A tryptophan in a loop is the most distinctive residue of this site on a Halomonas lipoprotein. Its broad indole ring offers a nonpolar face, and around it lie further loops and a short acidic stretch of helix. All structures and outcomes here are computational predictions, likely but not verified by experiment.

The target, possibly a single domain of the protein: MKALAGITIISAALLAGCESGDIKTAKETVASELRDPESAQFRNIIKTKENEWGVVTVCGEVNGKNSYGGYVGFQRFVNSPPSNRVYMEKSWLTFDDLWDDNCSNS

The starting design, an 89-residue minibinder: NLLNKDYKNLSLEEAKKILKELVKEAIKKIKELKADPKATKDQILDAYEKYRIVMVQVLEGVEDKEDLKIAIEIHRKYIKEIKKAIKSN

The predicted pose of the binder on its target:
């Protein structure tokens, strides 16, 4: 009882930090791929269900600044272990297939 | 070594041949990993990812737009075959 009251202080900041670790890692990895990581804006982020191999995919959209300081527009991304590789819609030739395989189905 | 080549200026026939060899190699590697008691699930998924990436690199080597459309359809078929090999018991 005492530990729950004293340690379970779940402030608004801690509740905001309850974002899935997989989502946080994916956002950090996606941002690191951008020209200006600190400019990263995210939206529509989902974490898929664990598939039969224990794989969870993070899918979403990212916007960031190019080397000229202008925002380039939101594009979709996919981040899937084990490699922690990020696939970006504007740079991956078969992105729609990857998205359909990992993000459209639950 | 198919995984370490630089694929450029491919005809449709060249791309079809390379994609066929890649899918054969991927399935063989996955079956070997599944039969190895020391192999992990992550090793199987890593192999799948590596071959999938190289197959897209082959597609990027096809410059003719109509040939590329055909190669992409072949690639889709082969991805399904690899996934079946991963799922097989």
């Amino acid at each position: 009882m005492k530990a729950l009251a004293g340690i379970t202080i779940i402030s608004a900041a801690l509740l905001a930090g309850c974002e899935s670790g997989d989502i946080k890692t994916a956002k950090e990895t996606v941002a690191s791929e951008l020209r200006d990581p600190e400019s990263a804006q995210f939206r529509n982020i989902i974490k898929t269900k664990e598939n039969e191999w224990g794989v969870v995919t993070v899918c979403g959209e990212v916007n960031g600044k190019n080397s000229y300081g202008g925002y380039v527009g939101f594009q979709r991304f996919v981040n899937s272990p084990p490699s922690n590789r990020v696939y970006m819609e504007k740079s991956w030739l078969t992105f729609d297939d990857l998205w359909d395989d990992n993000c459209s189905n639950s | 070594n198919l995984l370490n080549k630089d694929y450029k200026n491919l005809s449709l026939e060249e791309a079809k041949k390379i994609l066929k060899e890649l899918v054969k190699e991927a399935i063989k590697k996955i079956k070997e990993l599944k039969a190895d008691p020391k192999a992990t699930k992550d090793q199987i998924l890593d192999a799948y990812e590596k071959y999938r990436i190289v197959m897209v690199q082959v597609l990027e080597g096809v410059e003719d737009k109509e040939d590329l459309k055909i190669a992409i359809e072949i690639h889709r078929k082969y991805i399904k075959e690899i996934k079946k090999a991963i799922k097989s018991n």

The binder meets the target with its second helix (here positions 41 to 60) and its third (68 to 87). Every substitution is made in the binder, and each mutant is built on and compared with the best design so far, initially the starting design.

## Mutant 1: positions 41 and 68

Lysine 41 goes to phenylalanine and leucine 68 to tryptophan. The lysine lies against target Trp53 and hydrogen-bonds to its backbone, while the leucine grazes target Leu93. The mutant scores far below the starting design, and the model cannot place it reliably. Phenylalanine cannot donate that hydrogen bond, though the bulky tryptophan may also be responsible.

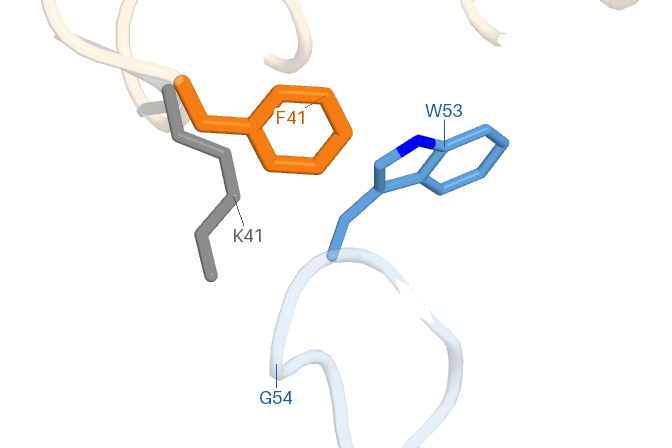
Lysine 41 to phenylalanine, overlaid on the earlier pose near target Trp53 and Gly54, with the old side chain gray, the new one orange and target residues blue. Dashes in these pictures mark polar contacts in a single prediction; the text goes by what most predictions agree on, which may be fewer bonds.

## Mutant 2: positions 52 and 53

Arginine 52, hydrogen-bonded to target Tyr87, becomes aspartate. Isoleucine 53, resting on target Arg85 and Trp92, becomes glutamate. Predicted affinity falls steeply, and no dependable pose emerges. Carboxylates are costly to bury, so this aromatic patch probably suits them poorly.

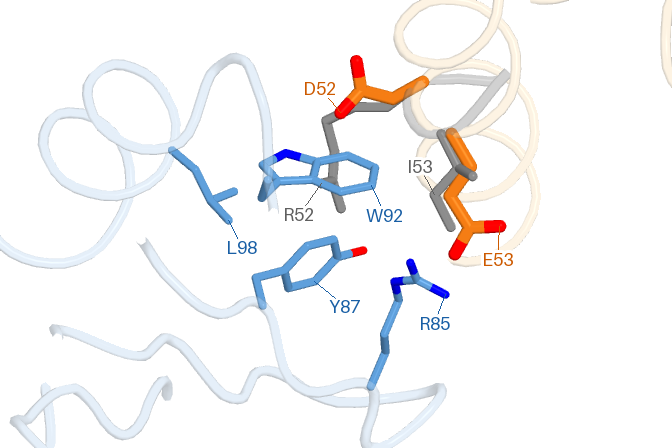
Arginine 52 to aspartate and isoleucine 53 to glutamate, overlaid on the earlier pose by target Tyr87 and Trp92.

## Mutant 3: positions 49 and 87

Glutamate 49 changes to isoleucine and lysine 87 to asparagine. The glutamate hydrogen-bonds to target Ser83 and Tyr87, and the lysine lies along target Glu52 and Trp53. This pair scores far below the start, with its placement uncertain. Isoleucine's side chain cannot hydrogen-bond and asparagine has less reach, so either could matter.

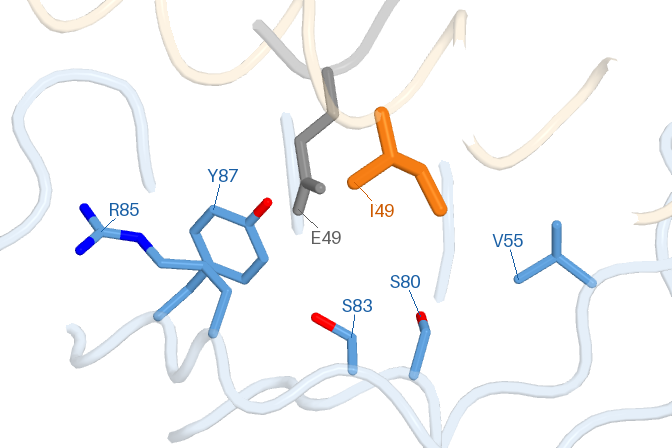
Glutamate 49 to isoleucine, with target Ser83 and Tyr87.

## Mutant 4: positions 49 and 68

Here glutamate 49, the partner of target Ser83 and Tyr87, goes to glutamine, and leucine 68, at the fringe of target Leu93, to methionine. Predicted affinity falls sharply. Gln49 bonds to target Ser80 and Ser83 but not Tyr87, and binder Lys87 leaves target Trp53. Met68 packs against target Leu93, and binder Arg52 pairs with target Asp101, but these gains apparently do not compensate.

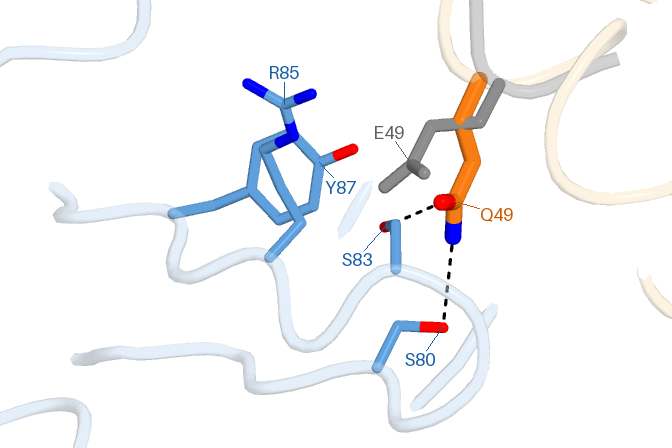
Glutamate 49 to glutamine, with target Ser80, Ser83 and Tyr87.

## Mutant 5: position 59

Leucine 59, which sits against target Leu93, goes to alanine. The result scores far below the start and has no trustworthy pose. A methyl group probably cannot preserve the hydrophobic contact, and the leucine may also support the binder's own fold.

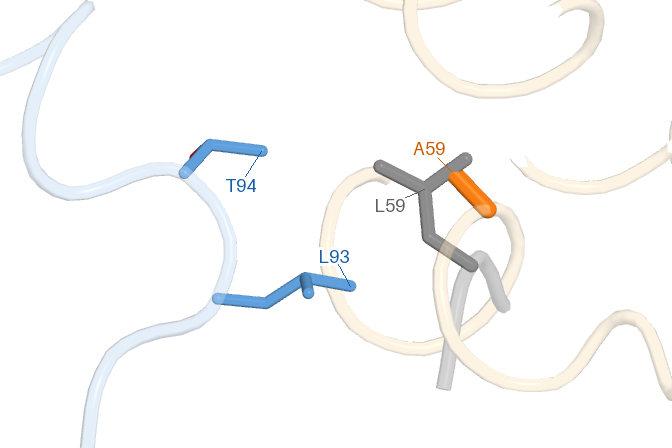
Leucine 59 to alanine, overlaid on the earlier pose beside target Leu93 and Thr94.

## Mutant 6: positions 42 and 76

Aspartate 42 becomes glutamate and arginine 76 becomes glutamine. The aspartate touches target Pro82, and the arginine forms a salt bridge with target Asp97. There is a large fall in predicted affinity, and the docking is unresolved. Losing the charge pair is a plausible cause, although the longer acid is not tested alone.

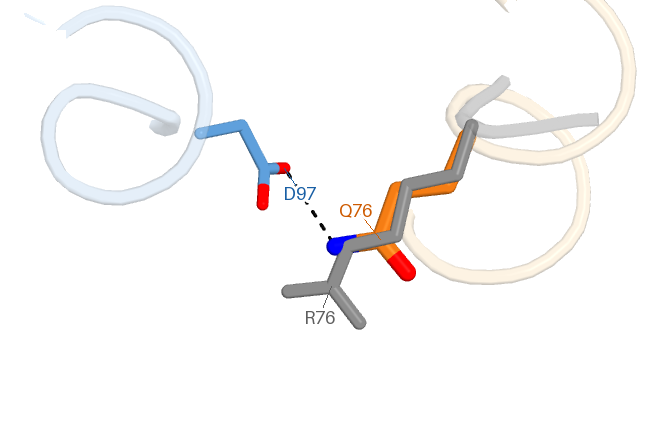
Arginine 76 to glutamine, facing target Asp97.

## Mutant 7: position 59

Leucine 59, the neighbor of target Leu93, now goes to lysine. This mutant also scores far below the start, without a reliable pose. Since neither a small side chain nor a long charged one serves, the position seems to need nonpolar bulk.

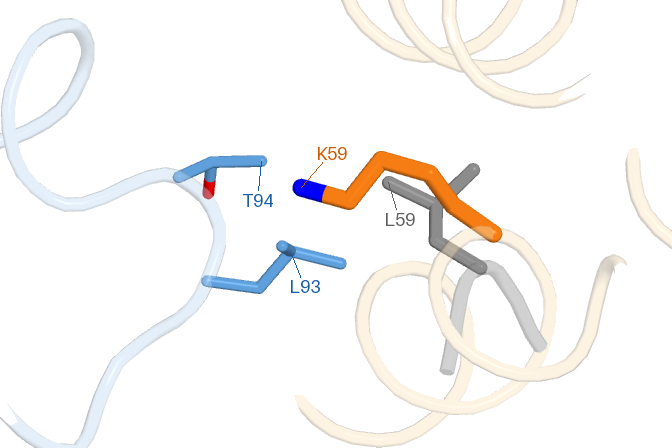
Leucine 59 to lysine, overlaid on the earlier pose beside target Leu93 and Thr94.

## Mutant 8: positions 49 and 83

Glutamate 49 goes to aspartate and lysine 83 to arginine, preserving both charges. The glutamate bonds to target Ser83 and Tyr87, and the lysine pairs with target Asp101. Predicted affinity falls a long way. The shorter Asp49 reaches target Ser83 but not Tyr87, and Arg83 touches target Asp101 without a salt bridge. Geometry appears to matter as well as charge.

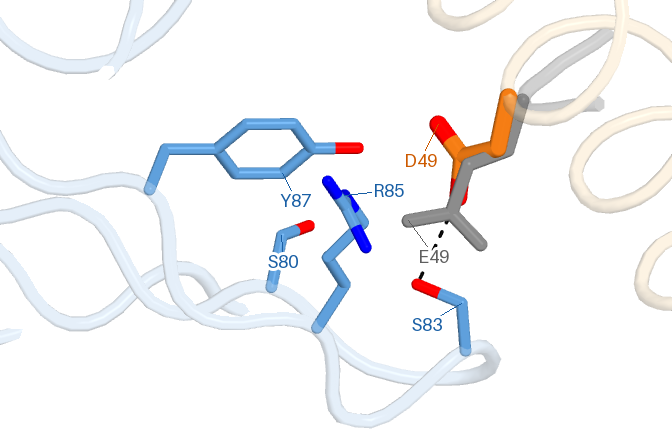
Glutamate 49 to aspartate, near target Ser83 and Tyr87.

## Mutant 9: positions 86 and 87

Isoleucine 86 becomes leucine and lysine 87 becomes arginine. Both old residues touch target Trp53, and the lysine also meets target Glu52. The mutant scores above the start and becomes the best design so far. Leu86 stays on the tryptophan, while Arg87 only skims both target residues. These contacts do not explain the gain, though leucine's greater helix propensity might contribute.

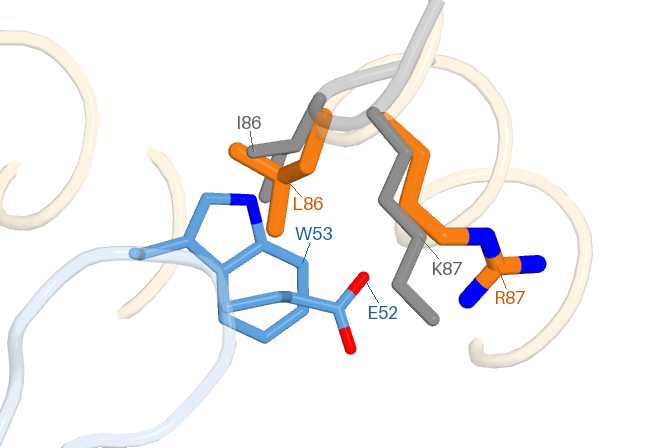
Isoleucine 86 to leucine and lysine 87 to arginine, beside target Glu52 and Trp53.

## Mutant 10: position 75

Histidine 75, lying against target Thr94, goes to tyrosine. Predicted affinity is essentially unchanged, and histidine stays. Tyr75 makes the same contact, suggesting that either ring will do.

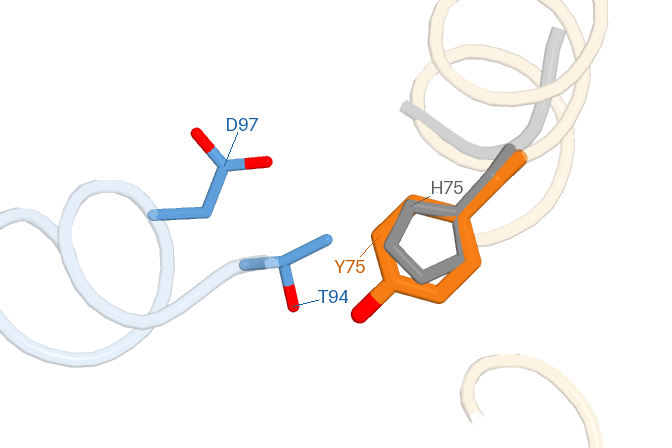
Histidine 75 to tyrosine, with target Thr94 and Asp97.

## Mutant 11: position 45

Leucine 45 goes to tyrosine. In the current design the leucine contacts target Trp53 and Pro82. The mutant scores below the best design so far and is set aside. Tyr45 meets target Trp53 and Val55 and hydrogen-bonds to target Asn102, but neither it nor binder Asp42 now packs against target Pro82. In this setting the ring may disturb the fit to that loop.

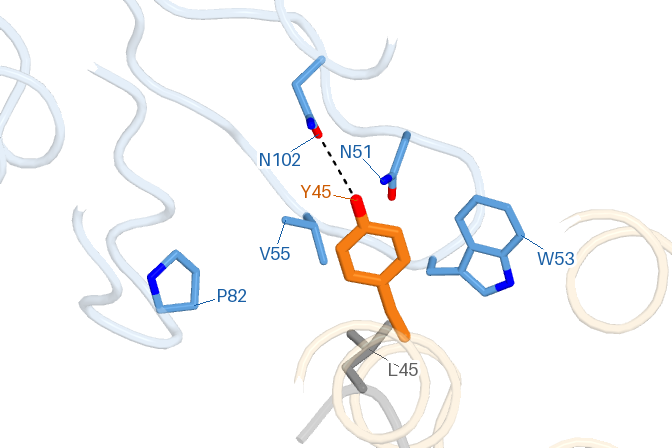
Leucine 45 to tyrosine, among target Trp53, Val55, Pro82 and Asn102.

## Mutant 12: positions 46 and 60

Aspartate 46 changes to glutamate and glutamate 60 to asparagine. The first brushes target Pro82, the second target Ser91 and Leu93. The mutant scores about level with the best design so far, and neither substitution is kept. Glu46 settles onto the proline and Asn60 remains marginal, so both positions look peripheral in this pose.

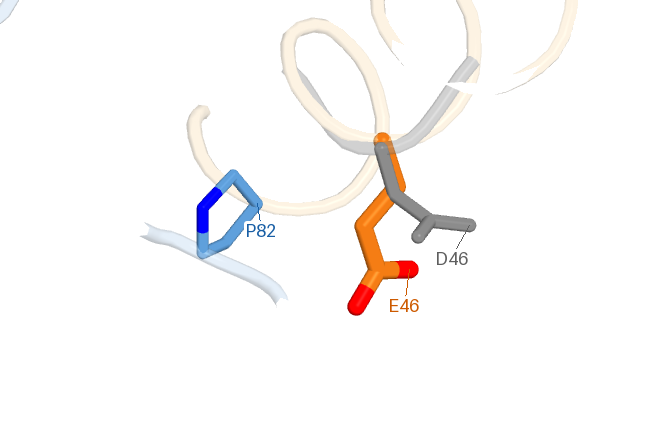
Aspartate 46 to glutamate, next to target Pro82.

## Mutant 13: positions 52 and 60

Arginine 52, which hydrogen-bonds to target Tyr87, goes to methionine. Glutamate 60, in light contact with target Ser91 and Leu93, goes to serine. Predicted affinity rises, and both substitutions are carried forward. Met52 lies against target Tyr87 and Trp92, while Ser60 hardly reaches target Leu93. A flexible nonpolar chain plausibly suits those rings, but the serine may share the credit.

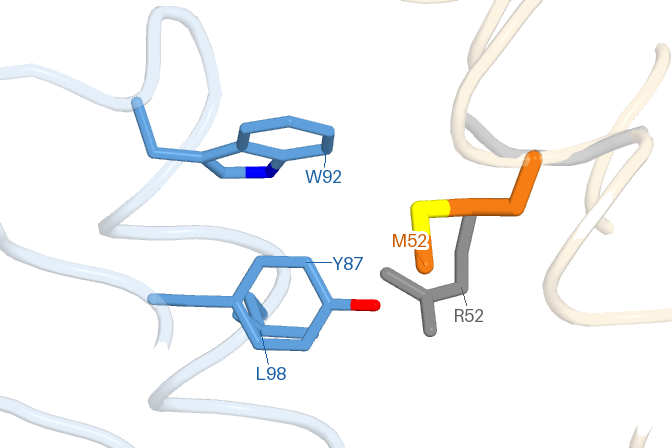
Arginine 52 to methionine, with target Tyr87, Trp92 and Leu98.

## Mutant 14: position 45

Leucine 45 to tyrosine is tried on the updated design, where the leucine touches target Trp53 and Val55. This time the mutant scores above the best design so far and replaces it. Tyr45 keeps both contacts and adds target Ser80. Binder Asp46 gains a salt bridge to target Arg85, binder Glu49 packs against that arginine, and binder Lys41 meets target Gly54. The substitutions at 52 and 60 have probably shifted the pose enough to accommodate the ring, so a substitution's value depends on its background.

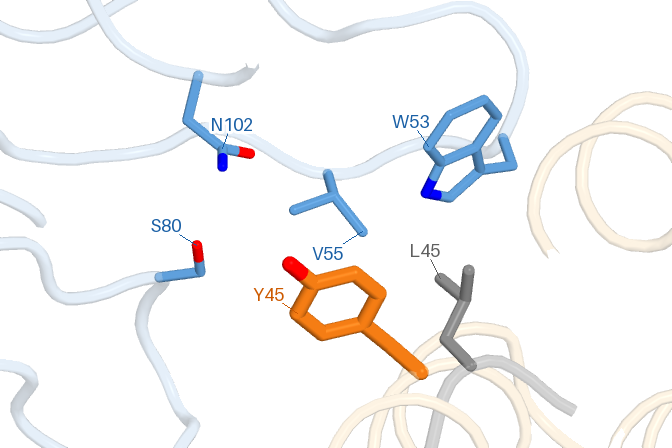
Leucine 45 to tyrosine, among target Trp53, Val55 and Ser80.

## Mutant 15: position 46

Aspartate 46, now paired with target Arg85, goes to glutamate. Predicted affinity falls. Glu46 only grazes target Ser83, binder Glu49 also loses its salt bridge to target Arg85, and binder Lys41 leaves target Gly54. The extra length, tolerated in mutant 12, seems to matter once this position belongs to a charge network.

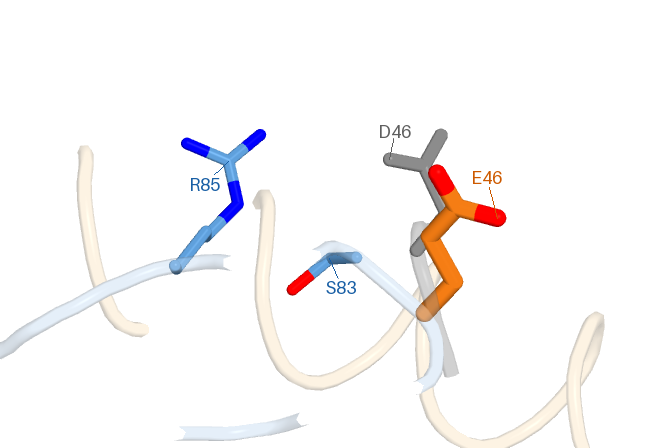
Aspartate 46 to glutamate, near target Ser83 and Arg85.

## Mutant 16: positions 56 and 83

Valine 56 becomes tryptophan and lysine 83 becomes valine. The old valine rests on target Trp92, while the lysine touches target Trp53 and pairs with target Asp101. The mutant scores far below the best design so far and cannot be docked with confidence. Crowding at 56, the missing charge at 83, or both could account for this.

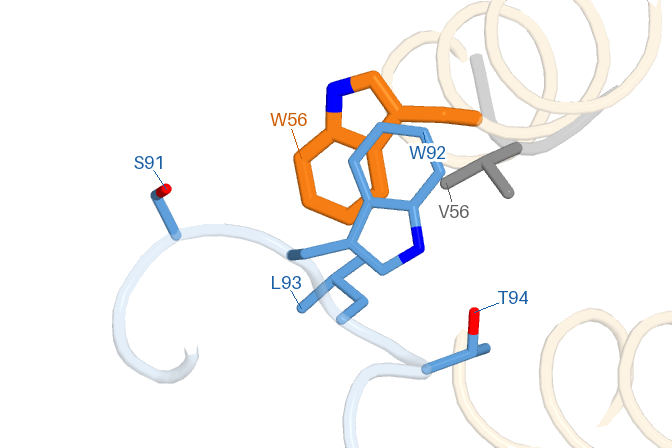
Valine 56 to tryptophan, beside target Trp92 and Leu93.

## Mutant 17: positions 42 and 87

Aspartate 42 goes to glycine and arginine 87 to tyrosine. The aspartate contacts target Pro82, and the arginine now lies on target Trp53 and forms a salt bridge with target Glu52. A fall in predicted affinity follows. Tyr87 of the binder keeps both neighbors but not the charge pair, Gly42 leaves the proline, and binder Glu49 loses its bond to target Ser83. New packing by binder Lys41 and Ile44 on target Trp53 seems insufficient to offset this.

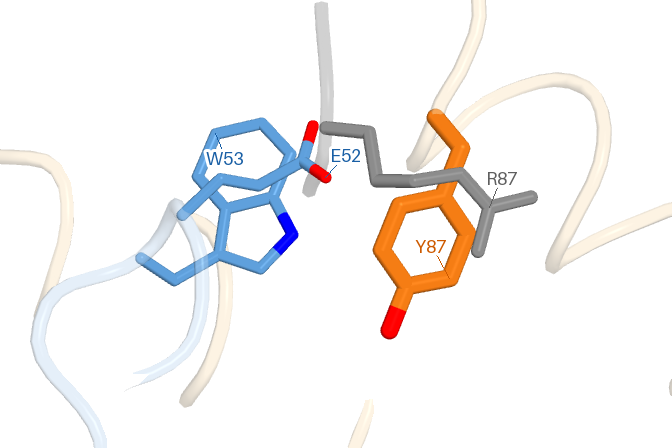
Arginine 87 to tyrosine, beside target Glu52 and Trp53.

## Mutant 18: positions 50 and 53

Lysine 50, close to the like charge of target Arg85, goes to tryptophan. Isoleucine 53, packed against target Arg85, Tyr87 and Trp92, goes to arginine. The pair scores far below the best design so far, with no settled pose. One repulsion is removed, but another is probably introduced in place of a hydrophobic contact, and the tryptophan's effect is unknown.

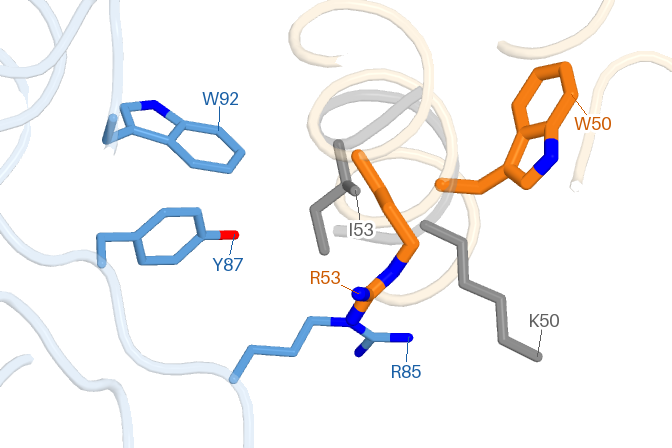
Lysine 50 to tryptophan and isoleucine 53 to arginine, by target Arg85, Tyr87 and Trp92.

## Mutant 19: positions 41 and 45

Lysine 41 becomes histidine and tyrosine 45 becomes aspartate. The lysine pairs with target Glu50 and touches Gly54, and the tyrosine covers target Trp53, Val55 and Ser80. Predicted affinity falls heavily. His41 meets target Trp53 but makes no salt bridge, and Asp45 scarcely reaches target Val55. Binder Asp42 and Asp46 lose target Pro82 and Arg85 respectively, suggesting that this end of the helix has loosened.

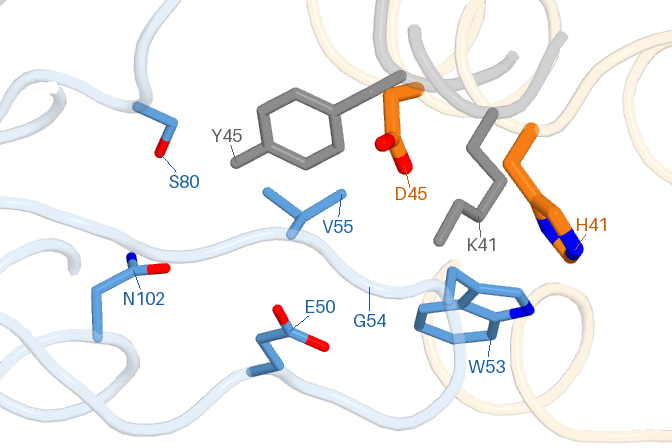
Lysine 41 to histidine and tyrosine 45 to aspartate, near target Glu50, Trp53 and Val55.

## What the target favors

The best design overall is mutant 14, which scores far above the start and has a confidently modelled interface. It carries leucine 45 to tyrosine, arginine 52 to methionine, glutamate 60 to serine, isoleucine 86 to leucine and lysine 87 to arginine.

Its sequence: NLLNKDYKNLSLEEAKKILKELVKEAIKKIKELKADPKATKDQIYDAYEKYMIVMVQVLSGVEDKEDLKIAIEIHRKYIKEIKKALRSN

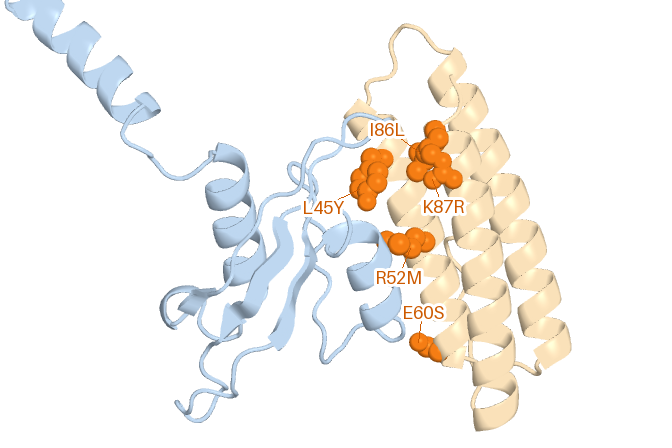
The final complex, with the target pale blue, the binder pale orange and the side chains that differ from the start as orange spheres.

The predictions favor nonpolar packing around the target's two interface tryptophans. Target Trp53 is covered by binder Tyr45 and Leu86 and by the long chains of Lys83 and Arg87, with the tyrosine helping only in the background containing Met52 and Ser60. Target Trp92 takes binder Met52, Ile53 and Val56. Next to it, target Leu93 favors leucine at binder position 59, and target Thr94 accepts histidine or tyrosine at 75.

Around this packing, the model favors well-placed charges. Binder Lys41, Arg76, Lys83 and Arg87 pair with target Glu50, Asp97, Asp101 and Glu52 respectively. Binder Asp46 and Glu49 engage target Arg85, and the glutamate also bonds to target Ser83 and Tyr87.

The clearest things to avoid are alanine or lysine at binder position 59 and a longer acid at 46 once its salt bridge has formed. Paired substitutions give less certain evidence, but the predictions also argue against replacing Glu49, putting a charge at 53 or an acid at 45 or 52, adding bulk at 56, and removing the positive charges that face the target's acids.